# Designing a nanobody against a Chthoniobacter response regulator receiver protein

The target is a response regulator receiver protein from Chthoniobacter: MNTNSEHGGRLKVLVVDDEPTILFTLKRILEHAGYEVHTAQSGREGWQTFQQGQWDLVTLDRSMPEMNGEEVAAEIRRVAPKTPIVLITGFTGAVVRTWLFDAILGKPFRPAELLDHLRLVLAKYAQPTQRQVA

The starting nanobody, numbered sequentially along its chain: QVQLQESGGGLEQPGGSLRLSCATSGVFSILDTLGWYRQAPGKQRELVATFDPRGDTDYADFVEGRFTISRDNAKNTVYLQMNGLRPEDTAVYYCHANVRPFGSSEDRDYWGQGTQVTVSS

Co-folded model of the target and the binder:
């Protein structure tokens, strides 16, 4: 009995955070769980990297210089509205544009919390949703 | 925590249009659904339209293509554009969200105060 029955190609995750220690930690957790992980160290690099590939999910830090996580998310929604976005932030109580994100994860987090958030968000996108017939 | 505030209701003629707005505030761990419900006097509250973060929408059959749910990312606002209004659309319209709060293993429902839409006969 498999708790995770994924046997095909790995889901591709882009992780964007301007703190190298956070990037390293996120990459290691997600790779151990079987994701193909790519990182970007700024919002601008994250946006550029996003445009150059196909992604199953993106994680974003909120506070990044020049192009913050909300700005990156807004651009992604404009060009790829069906790509799941998870915000990872140390300031969950701050006012954020919540409609940009499928989930918000607070720092600090346990590896299980990160993995649960991604799994729940990805499960929503993997299930058939009713399409409007208008 | 999560707070929803509707506006934009009012009195309209048959065939007219209104745009309802729902301002949102607060944070959540996971967003499941967001949408509009309505309740006419003496009737049960019924779904009008739902919207998930990826842009998929579901509409009640009675909408018949007349209403459109949309969002404005810059304003944390979801809209219901209502065209072709009919007297039977008269109801209080409620913004609704189903989200998982931080620290919870369960989703919870949140409701706005409602905004009255009245279509003259």
């Amino acid at each position: 009995m498999n708790t995770n029955s994924e046997h095909g190609g790995r889901l591709k995750v882009l992780v964007v955070d301007d703190e190298p220690t956070i990037l390293f930690t996120l990459k290691r957790i997600l790779e151990h769980a079987g994701y193909e992980v790519h990182t970007a160290q700024s919002g601008r690099e994250g946006w550029q990297t996003f445009q150059q590939g196909q992604w199953d999910l993106v994680t974003l830090d909120r506070s990044m210089p020049e192009m913050n996580g909300e700005e990156v998310a807004a651009e992604i929604r404009r060009v790829a509205p069906k790509t799941p976005i998870v915000l990872i932030t140390g300031f969950t109580g701050a006012v954020v544009r919540t409609w940009l994100f499928d989930a918000i994860l607070g720092k600090p987090f346990r590896p299980a919390e990160l993995l649960d958030h991604l799994r729940l968000v990805l499960a929503k996108y993997a299930q058939p949703t009713q399409r409007q017939v208008a | 925590q999560v707070q929803l505030q509707e506006s934009g209701g009012g009195l309209e003629q048959p065939g007219g249009s209104l745009r309802l707005s729902c301002a949102t505030s607060g944070v959540f761990s996971i967003l499941d659904t967001l949408g509009w419900y309505r309740q006419a006097p003496g009737k049960q509250r019924e779904l009008v339209a739902t919207f998930d973060p990826r842009g998929d929408t579901d509409y009640a059959d009675f909408v018949e293509g007349r209403f459109t749910i949309s969002r404005d990312n810059a304003k944390n606002t979801v809209y219901l554009q209502m065209n072709g209004l009919r007297p039977e659309d008269t109801a209080v319209y409620y913004c609704h969200a189903n989200v998982r709060p931080f620290g919870s293993s369960e989703d919870r429902d949140y409701w706005g105060q409602g905004t009255q839409v009245t279509v003259s006969s």

All structures and outcomes below are computed predictions, and none has been tested by experiment.

## 1. Positions 59 and 100

The first mutant has tryptophan in place of Tyr59 in the binder's CDR2 and tyrosine in place of Arg100 in CDR3. It ties in silico with the starting design, which remains the incumbent. Position 59 makes no lasting target contact with either ring, and Tyr100 gives up only the arginine's glancing touch on target Leu120.

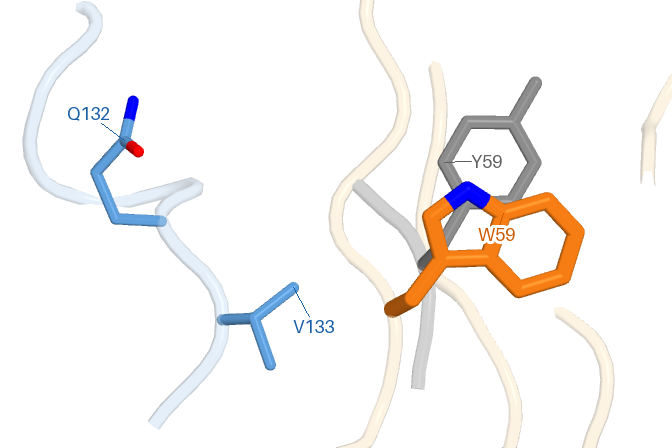
Tryptophan in place of Tyr59, with the old side chain in gray, the new one in orange, and target Gln132 and Val133 in blue. Here and below, any dashes link polar atoms that lie close in one sampled model; the text follows the consensus of the predictions, so the two can differ.

## 2. Position 29

Glycine in place of Ser29, in CDR1, is strongly favored by the calculation and is carried forward. The serine's hydrogen bond to target His117 disappears, but the backbone hydrogen bond with target Ile104 survives. The pose shifts: binder Phe28 moves from target Thr98 to Ile104, and binder Leu31 gains contact with Thr98. Removing the side chain may let the loop settle better, which could be worth more than the lost bond.

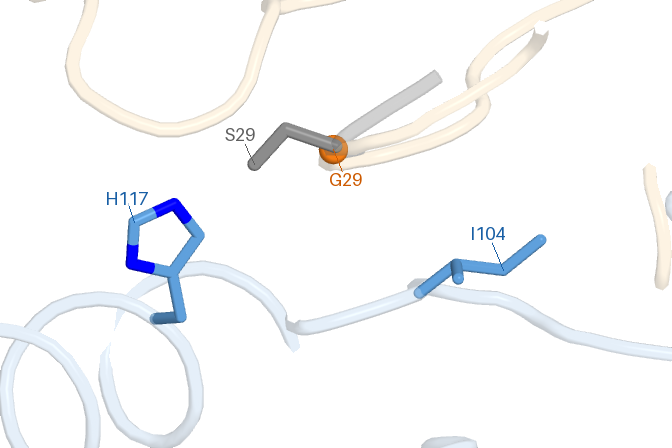
Glycine in place of Ser29, with target Ile104 and His117.

## 3. Positions 29 and 34

With isoleucine in place of Gly29 and methionine in place of Leu34, both in CDR1, the mutant comes out far behind in the prediction. In the incumbent, Gly29 pairs with the backbone of target Ile104 and Leu34 rests against target Trp99. The mutant cannot be placed reliably on the target. Crowding at position 29 is plausible, but this pair does not separate the mutations.

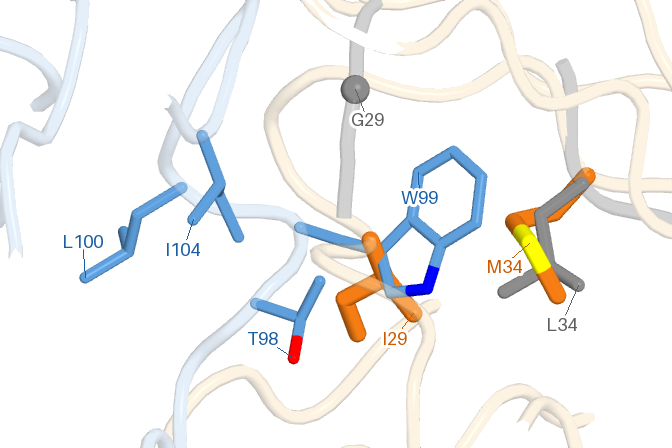
Isoleucine in place of Gly29 and methionine in place of Leu34, laid onto the earlier pose, with target Trp99 and Ile104.

## 4. Positions 31 and 33

Glutamine in place of Leu31 and glycine in place of Thr33, again in CDR1, together underperform badly in silico. Leu31 lies against target Thr98, Trp99, Asp102 and Ala103. Glutamine preserves the backbone hydrogen bonds to target Asp102 and Lys124, but its packing shrinks to Asp102, suggesting that a polar amide serves poorly here. Gly33 also loses a faint contact with target Trp99 and may loosen the loop.

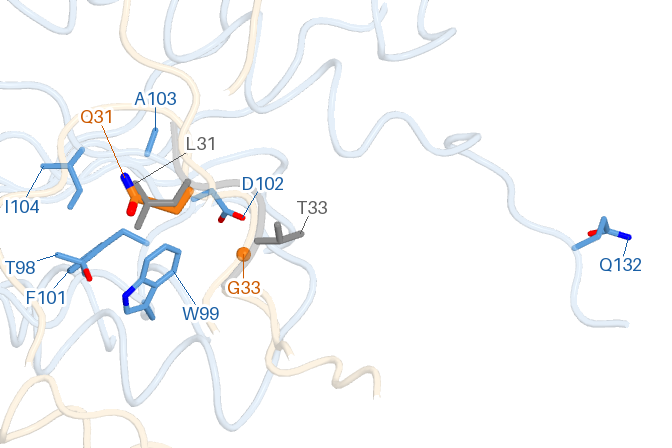
Glutamine in place of Leu31 and glycine in place of Thr33, with target Thr98, Trp99, Asp102 and Ala103.

## 5. Position 102

The calculation is indifferent to leucine in place of Phe102 in CDR3, so the incumbent stays. The ring touches target Leu105, Glu113 and His117, whereas leucine keeps only Leu105. An aromatic side chain appears dispensable here.

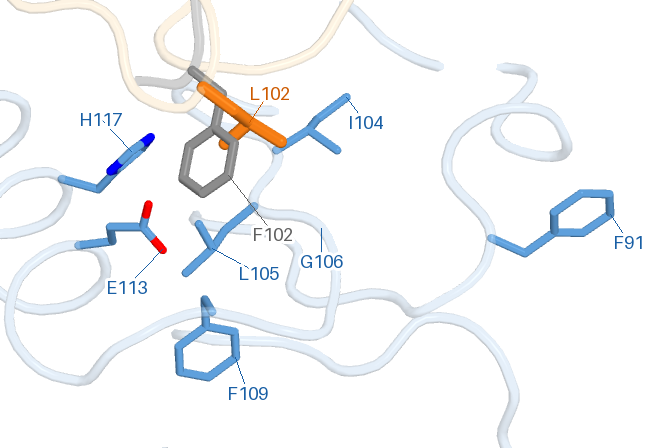
Leucine in place of Phe102, with target Leu105, Glu113 and His117.

## 6. Positions 34 and 102

Combining isoleucine in place of Leu34 with leucine in place of Phe102 gives a mutant that outperforms the incumbent in silico, and both mutations are kept. Ile34 still contacts target Trp99, while Leu102 now meets target Glu113 and His117. Since Leu102 alone was neutral, the gain probably involves Ile34, by itself or in combination. Its branching near the backbone may fit the tryptophan better, though the contacts show no clear cause.

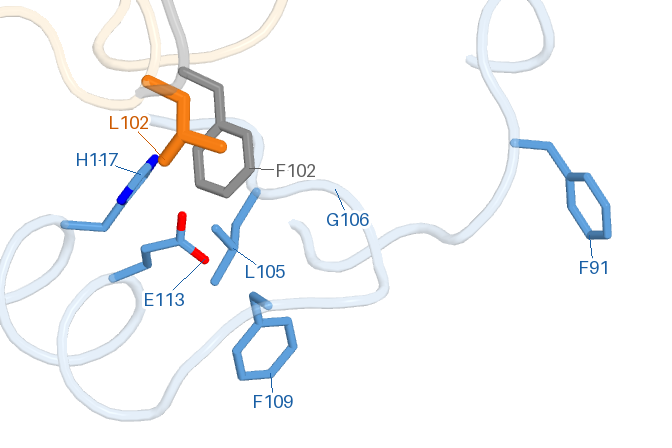
Leucine in place of Phe102, with target Phe91, Leu105, Glu113 and His117.

## 7. Position 103

Tyrosine in place of Gly103, in CDR3, comes out level in the prediction and is not adopted. Glycine has no stable partner, while tyrosine leans against Glu113 on a target helix, and binder Leu102 picks up target Phe91. Extra contact does not necessarily improve a design.

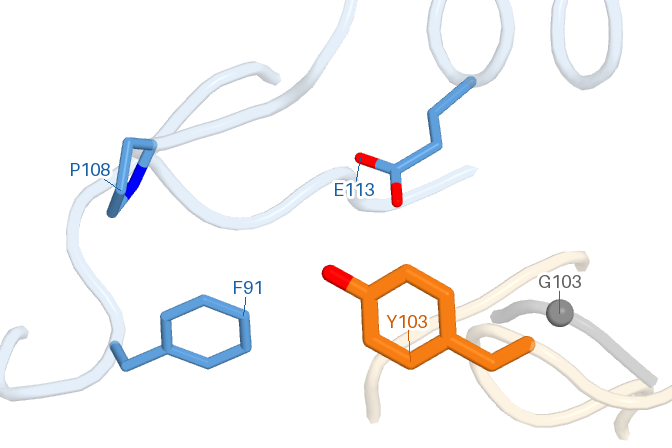
Tyrosine in place of Gly103, with target Phe91, Pro108 and Glu113.

## 8. Positions 31 and 103

Isoleucine in place of Leu31, paired with tyrosine in place of Gly103, is disfavored by the calculation. Ile31 keeps the backbone hydrogen bonds and touches target Trp99 and Ile104, but loses leucine's packing against Thr98, Asp102 and Ala103. Tyr103 hydrogen-bonds to target Glu113 and was harmless alone, so the altered shape at position 31 is the likelier cause.

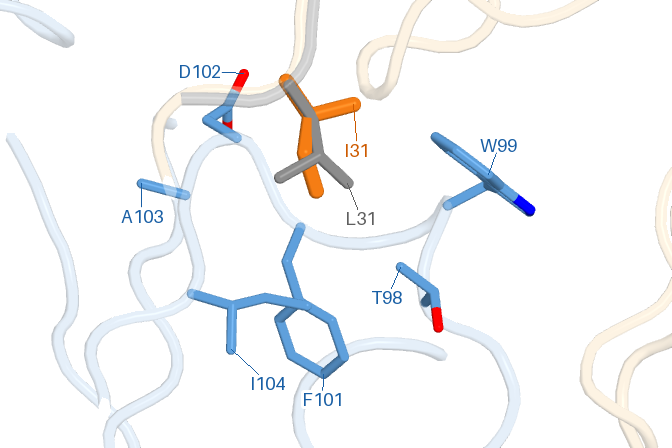
Isoleucine in place of Leu31, with target Thr98, Trp99, Asp102, Ala103 and Ile104.

## 9. Position 29

On its own, isoleucine in place of Gly29 falls far behind in the prediction. Where glycine bonds to the backbone of target Ile104, the mutant yields no trustworthy arrangement of the complex. This mutation therefore suffices for the kind of loss seen in mutant 3, perhaps because its bulk keeps the backbones apart.

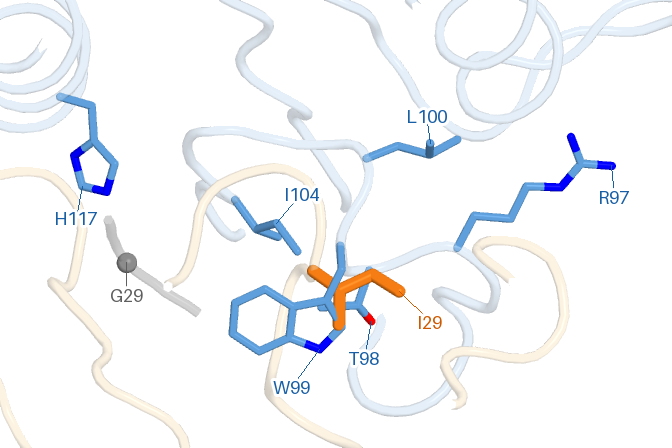
Isoleucine in place of Gly29, laid onto the earlier pose, with target Trp99, Ile104 and His117.

## 10. Position 32

Glutamine in place of Asp32, in CDR1, makes no real difference in silico, and the incumbent stands. The aspartate's salt bridge with target Lys124 gives way to light contact with Lys124 and Trp99. The charge pair seems to contribute little, as is common where water competes for both partners.

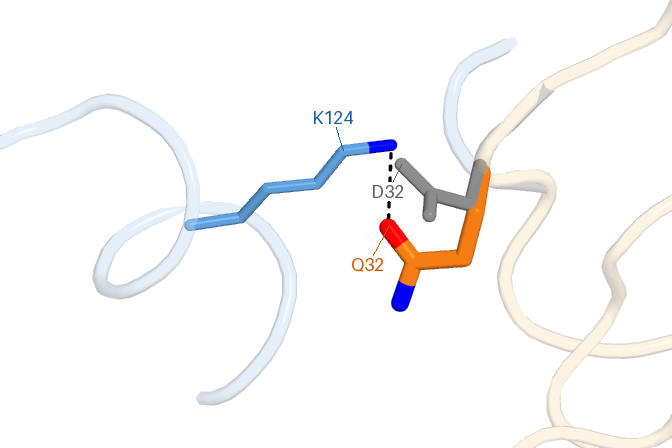
Glutamine in place of Asp32, with target Lys124.

## 11. Positions 31 and 101

This mutant carries isoleucine in place of Leu31 and, in CDR3, glutamate in place of Pro101. It underperforms in silico. Ile31 retains its backbone hydrogen bonds, but of leucine's packing partners only target Ile104 remains. Neither residue at position 101 holds a target contact. The resemblance to mutant 8 suggests that position 31 needs leucine's shape as well as its hydrophobicity.

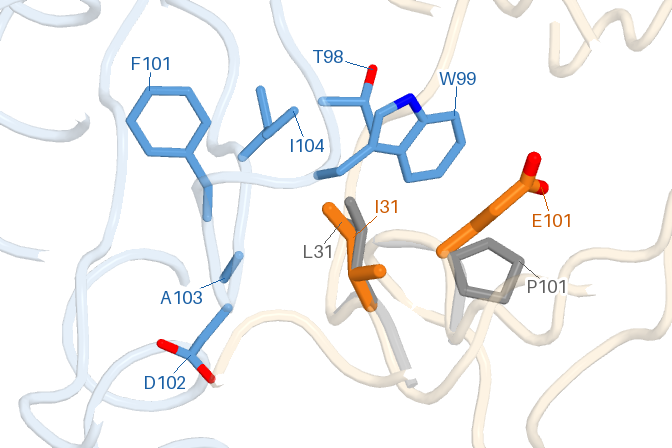
Isoleucine in place of Leu31 and glutamate in place of Pro101, with target Thr98, Trp99, Asp102 and Ile104.

## 12. Positions 101 and 103

With glutamate in place of Pro101 and tyrosine in place of Gly103, the mutant comes out ahead in the prediction and becomes the incumbent. Neither old residue engaged the target steadily, and Glu101 does not either. Tyr103, however, lies against target Glu113 and now hydrogen-bonds to Asp116. Because tyrosine alone was neutral, one reading is that removing the proline frees CDR3 to position it better. Glu101 has not been tried alone, so this cooperation remains an inference.

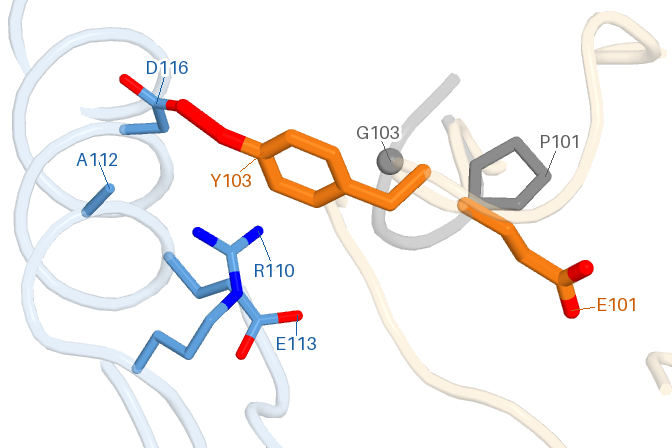
Tyrosine in place of Gly103 and glutamate in place of Pro101, with target Arg110, Glu113 and Asp116.

## 13. Positions 29 and 99

The calculation strongly disfavors valine in place of Gly29 together with leucine in place of Val99 in CDR3. The incumbent uses these positions to meet target Ile104 and Trp99, respectively, but the mutant has no dependable placement. Valine branches as isoleucine does and may crowd position 29 similarly, although binder Leu99 could also contribute.

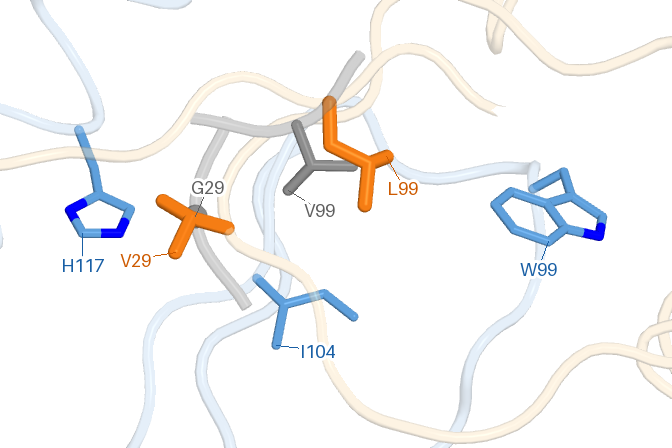
Valine in place of Gly29 and leucine in place of Val99, with target Trp99, Ile104 and His117.

## 14. Position 31

Proline in place of Leu31 underperforms by a wide margin in silico. It still touches target Thr98 and Trp99, but loses the packing against Asp102, Ala103 and Ile104 and the backbone hydrogen bond with Asp102. Proline has no amide hydrogen to donate and restricts the backbone, which may explain the broken pairing. Neighboring binder Ile30 also loses target His117.

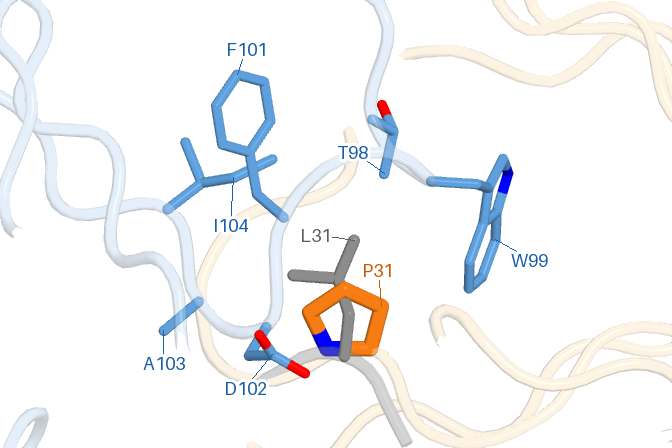
Proline in place of Leu31, with target Thr98, Trp99, Asp102, Ala103 and Ile104.

## 15. Positions 29 and 56

Tyrosine in place of Gly29, with asparagine in place of Asp56 in CDR2, leaves the mutant far behind in the prediction. Its position on the target is too uncertain for contacts to be read. A large ring may obstruct the backbone pairing with target Ile104, and neutral asparagine cannot reproduce the salt bridge from Asp56 to target Lys82. Their separate costs are unknown.

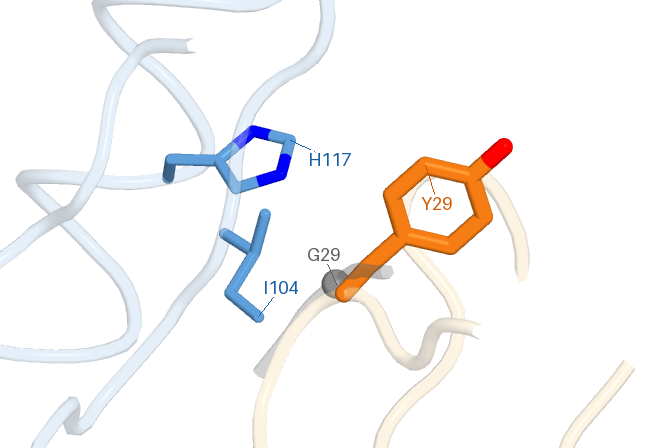
Tyrosine in place of Gly29, with target Ile104 and His117.

## 16. Position 29

Asparagine in place of Gly29 is heavily disfavored by the calculation. The backbone hydrogen bond with target Ile104 persists, but its neighbors rearrange. Binder Phe28 loses target Gly106 and returns to Thr98, its partner when position 29 was serine, and binder Ile30 loses target His117. Even a modest polar side chain appears to disturb the loop's fit.

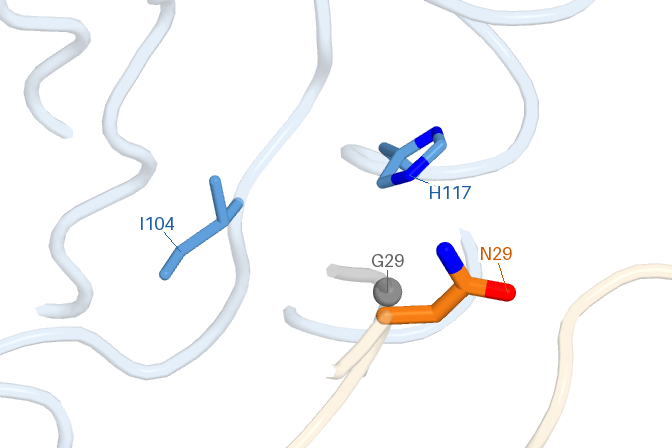
Asparagine in place of Gly29, with target Ile104 and His117.

## 17. Positions 32 and 53

A mutant with glutamate in place of both Asp32 in CDR1 and Pro53 in CDR2 underperforms severely in silico, and no reliable complex emerges. In the incumbent, Asp32 pairs with target Lys124, while Pro53 nestles against target Trp99, Phe101 and Asp102. Position 32 tolerated glutamine, so suspicion falls on Glu53, which would bring a negative charge beside aromatic rings and an aspartate. Neither mutation is isolated, however.

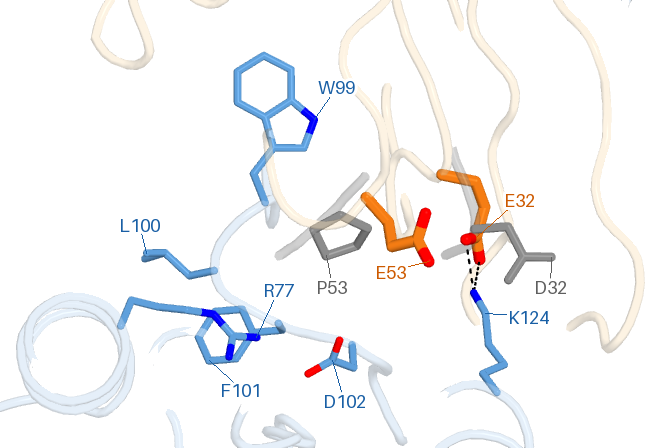
Glutamate in place of both Pro53 and Asp32, with target Trp99, Phe101, Asp102 and Lys124.

## 18. Positions 34 and 51

Tryptophan in place of Ile34, with arginine in place of Phe51 in CDR2, comes out behind in the prediction. Trp34 still meets target Trp99, but Arg51 loses the phenylalanine's slight touch on that ring, and binder Pro53 and Val99 lose their packing against it too. The larger side chain at position 34 may displace its neighbors, though the new charge could also be responsible.

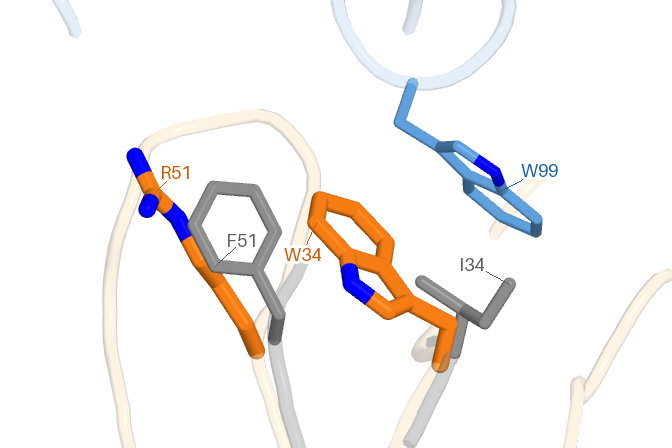
Tryptophan in place of Ile34 and arginine in place of Phe51, with target Trp99.

## What this target wants from a binder

The best design is mutant 12, which comes out far ahead of the start and has a confidently predicted interface. It carries glycine in place of Ser29, isoleucine in place of Leu34, glutamate in place of Pro101, leucine in place of Phe102 and tyrosine in place of Gly103.

Its sequence is: QVQLQESGGGLEQPGGSLRLSCATSGVFGILDTIGWYRQAPGKQRELVATFDPRGDTDYADFVEGRFTISRDNAKNTVYLQMNGLRPEDTAVYYCHANVRELYSSEDRDYWGQGTQVTVSS

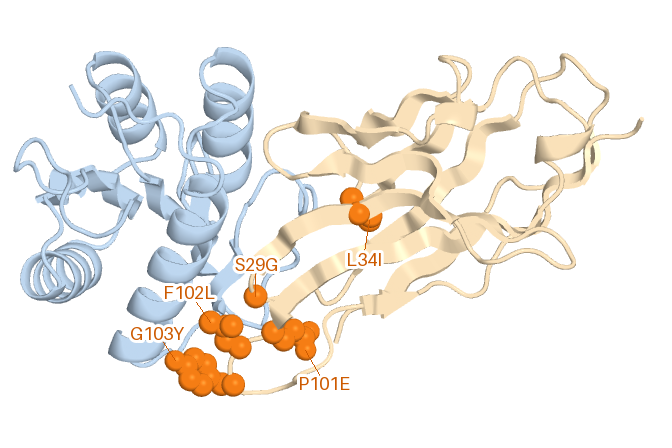
The whole final complex, with the target in pale blue, the binder in pale orange and the side chains that differ from the start as orange spheres.

Above all, the predictions favor a CDR1 that pairs its backbone with target Asp102 and Ile104. Glycine is preferred at binder position 29, where even serine and asparagine fare much worse. Leucine is preferred at position 31, where it spans target Thr98, Trp99 and Asp102 through Ile104.

They also favor compact nonpolar side chains around target Trp99, supplied by binder Ile34, Pro53, Ala97 and Val99. Framework residues Thr24, Arg71 and Asn76 add hydrogen bonds to the same target loop, although their importance is untested.

Along the target helix, binder Ile30 and Leu102 cover His117 and Leu120, and binder Tyr103, favored in company with Glu101, reaches target Asp116. The salt bridge from binder Asp32 appears optional, while the value of the one from Asp56 is unresolved.

The predictions argue against adding a side chain at binder position 29 or putting proline at 31. With less certainty, because the mutations came in pairs, they also argue against glutamine or isoleucine at 31 and against new bulk or charge around target Trp99.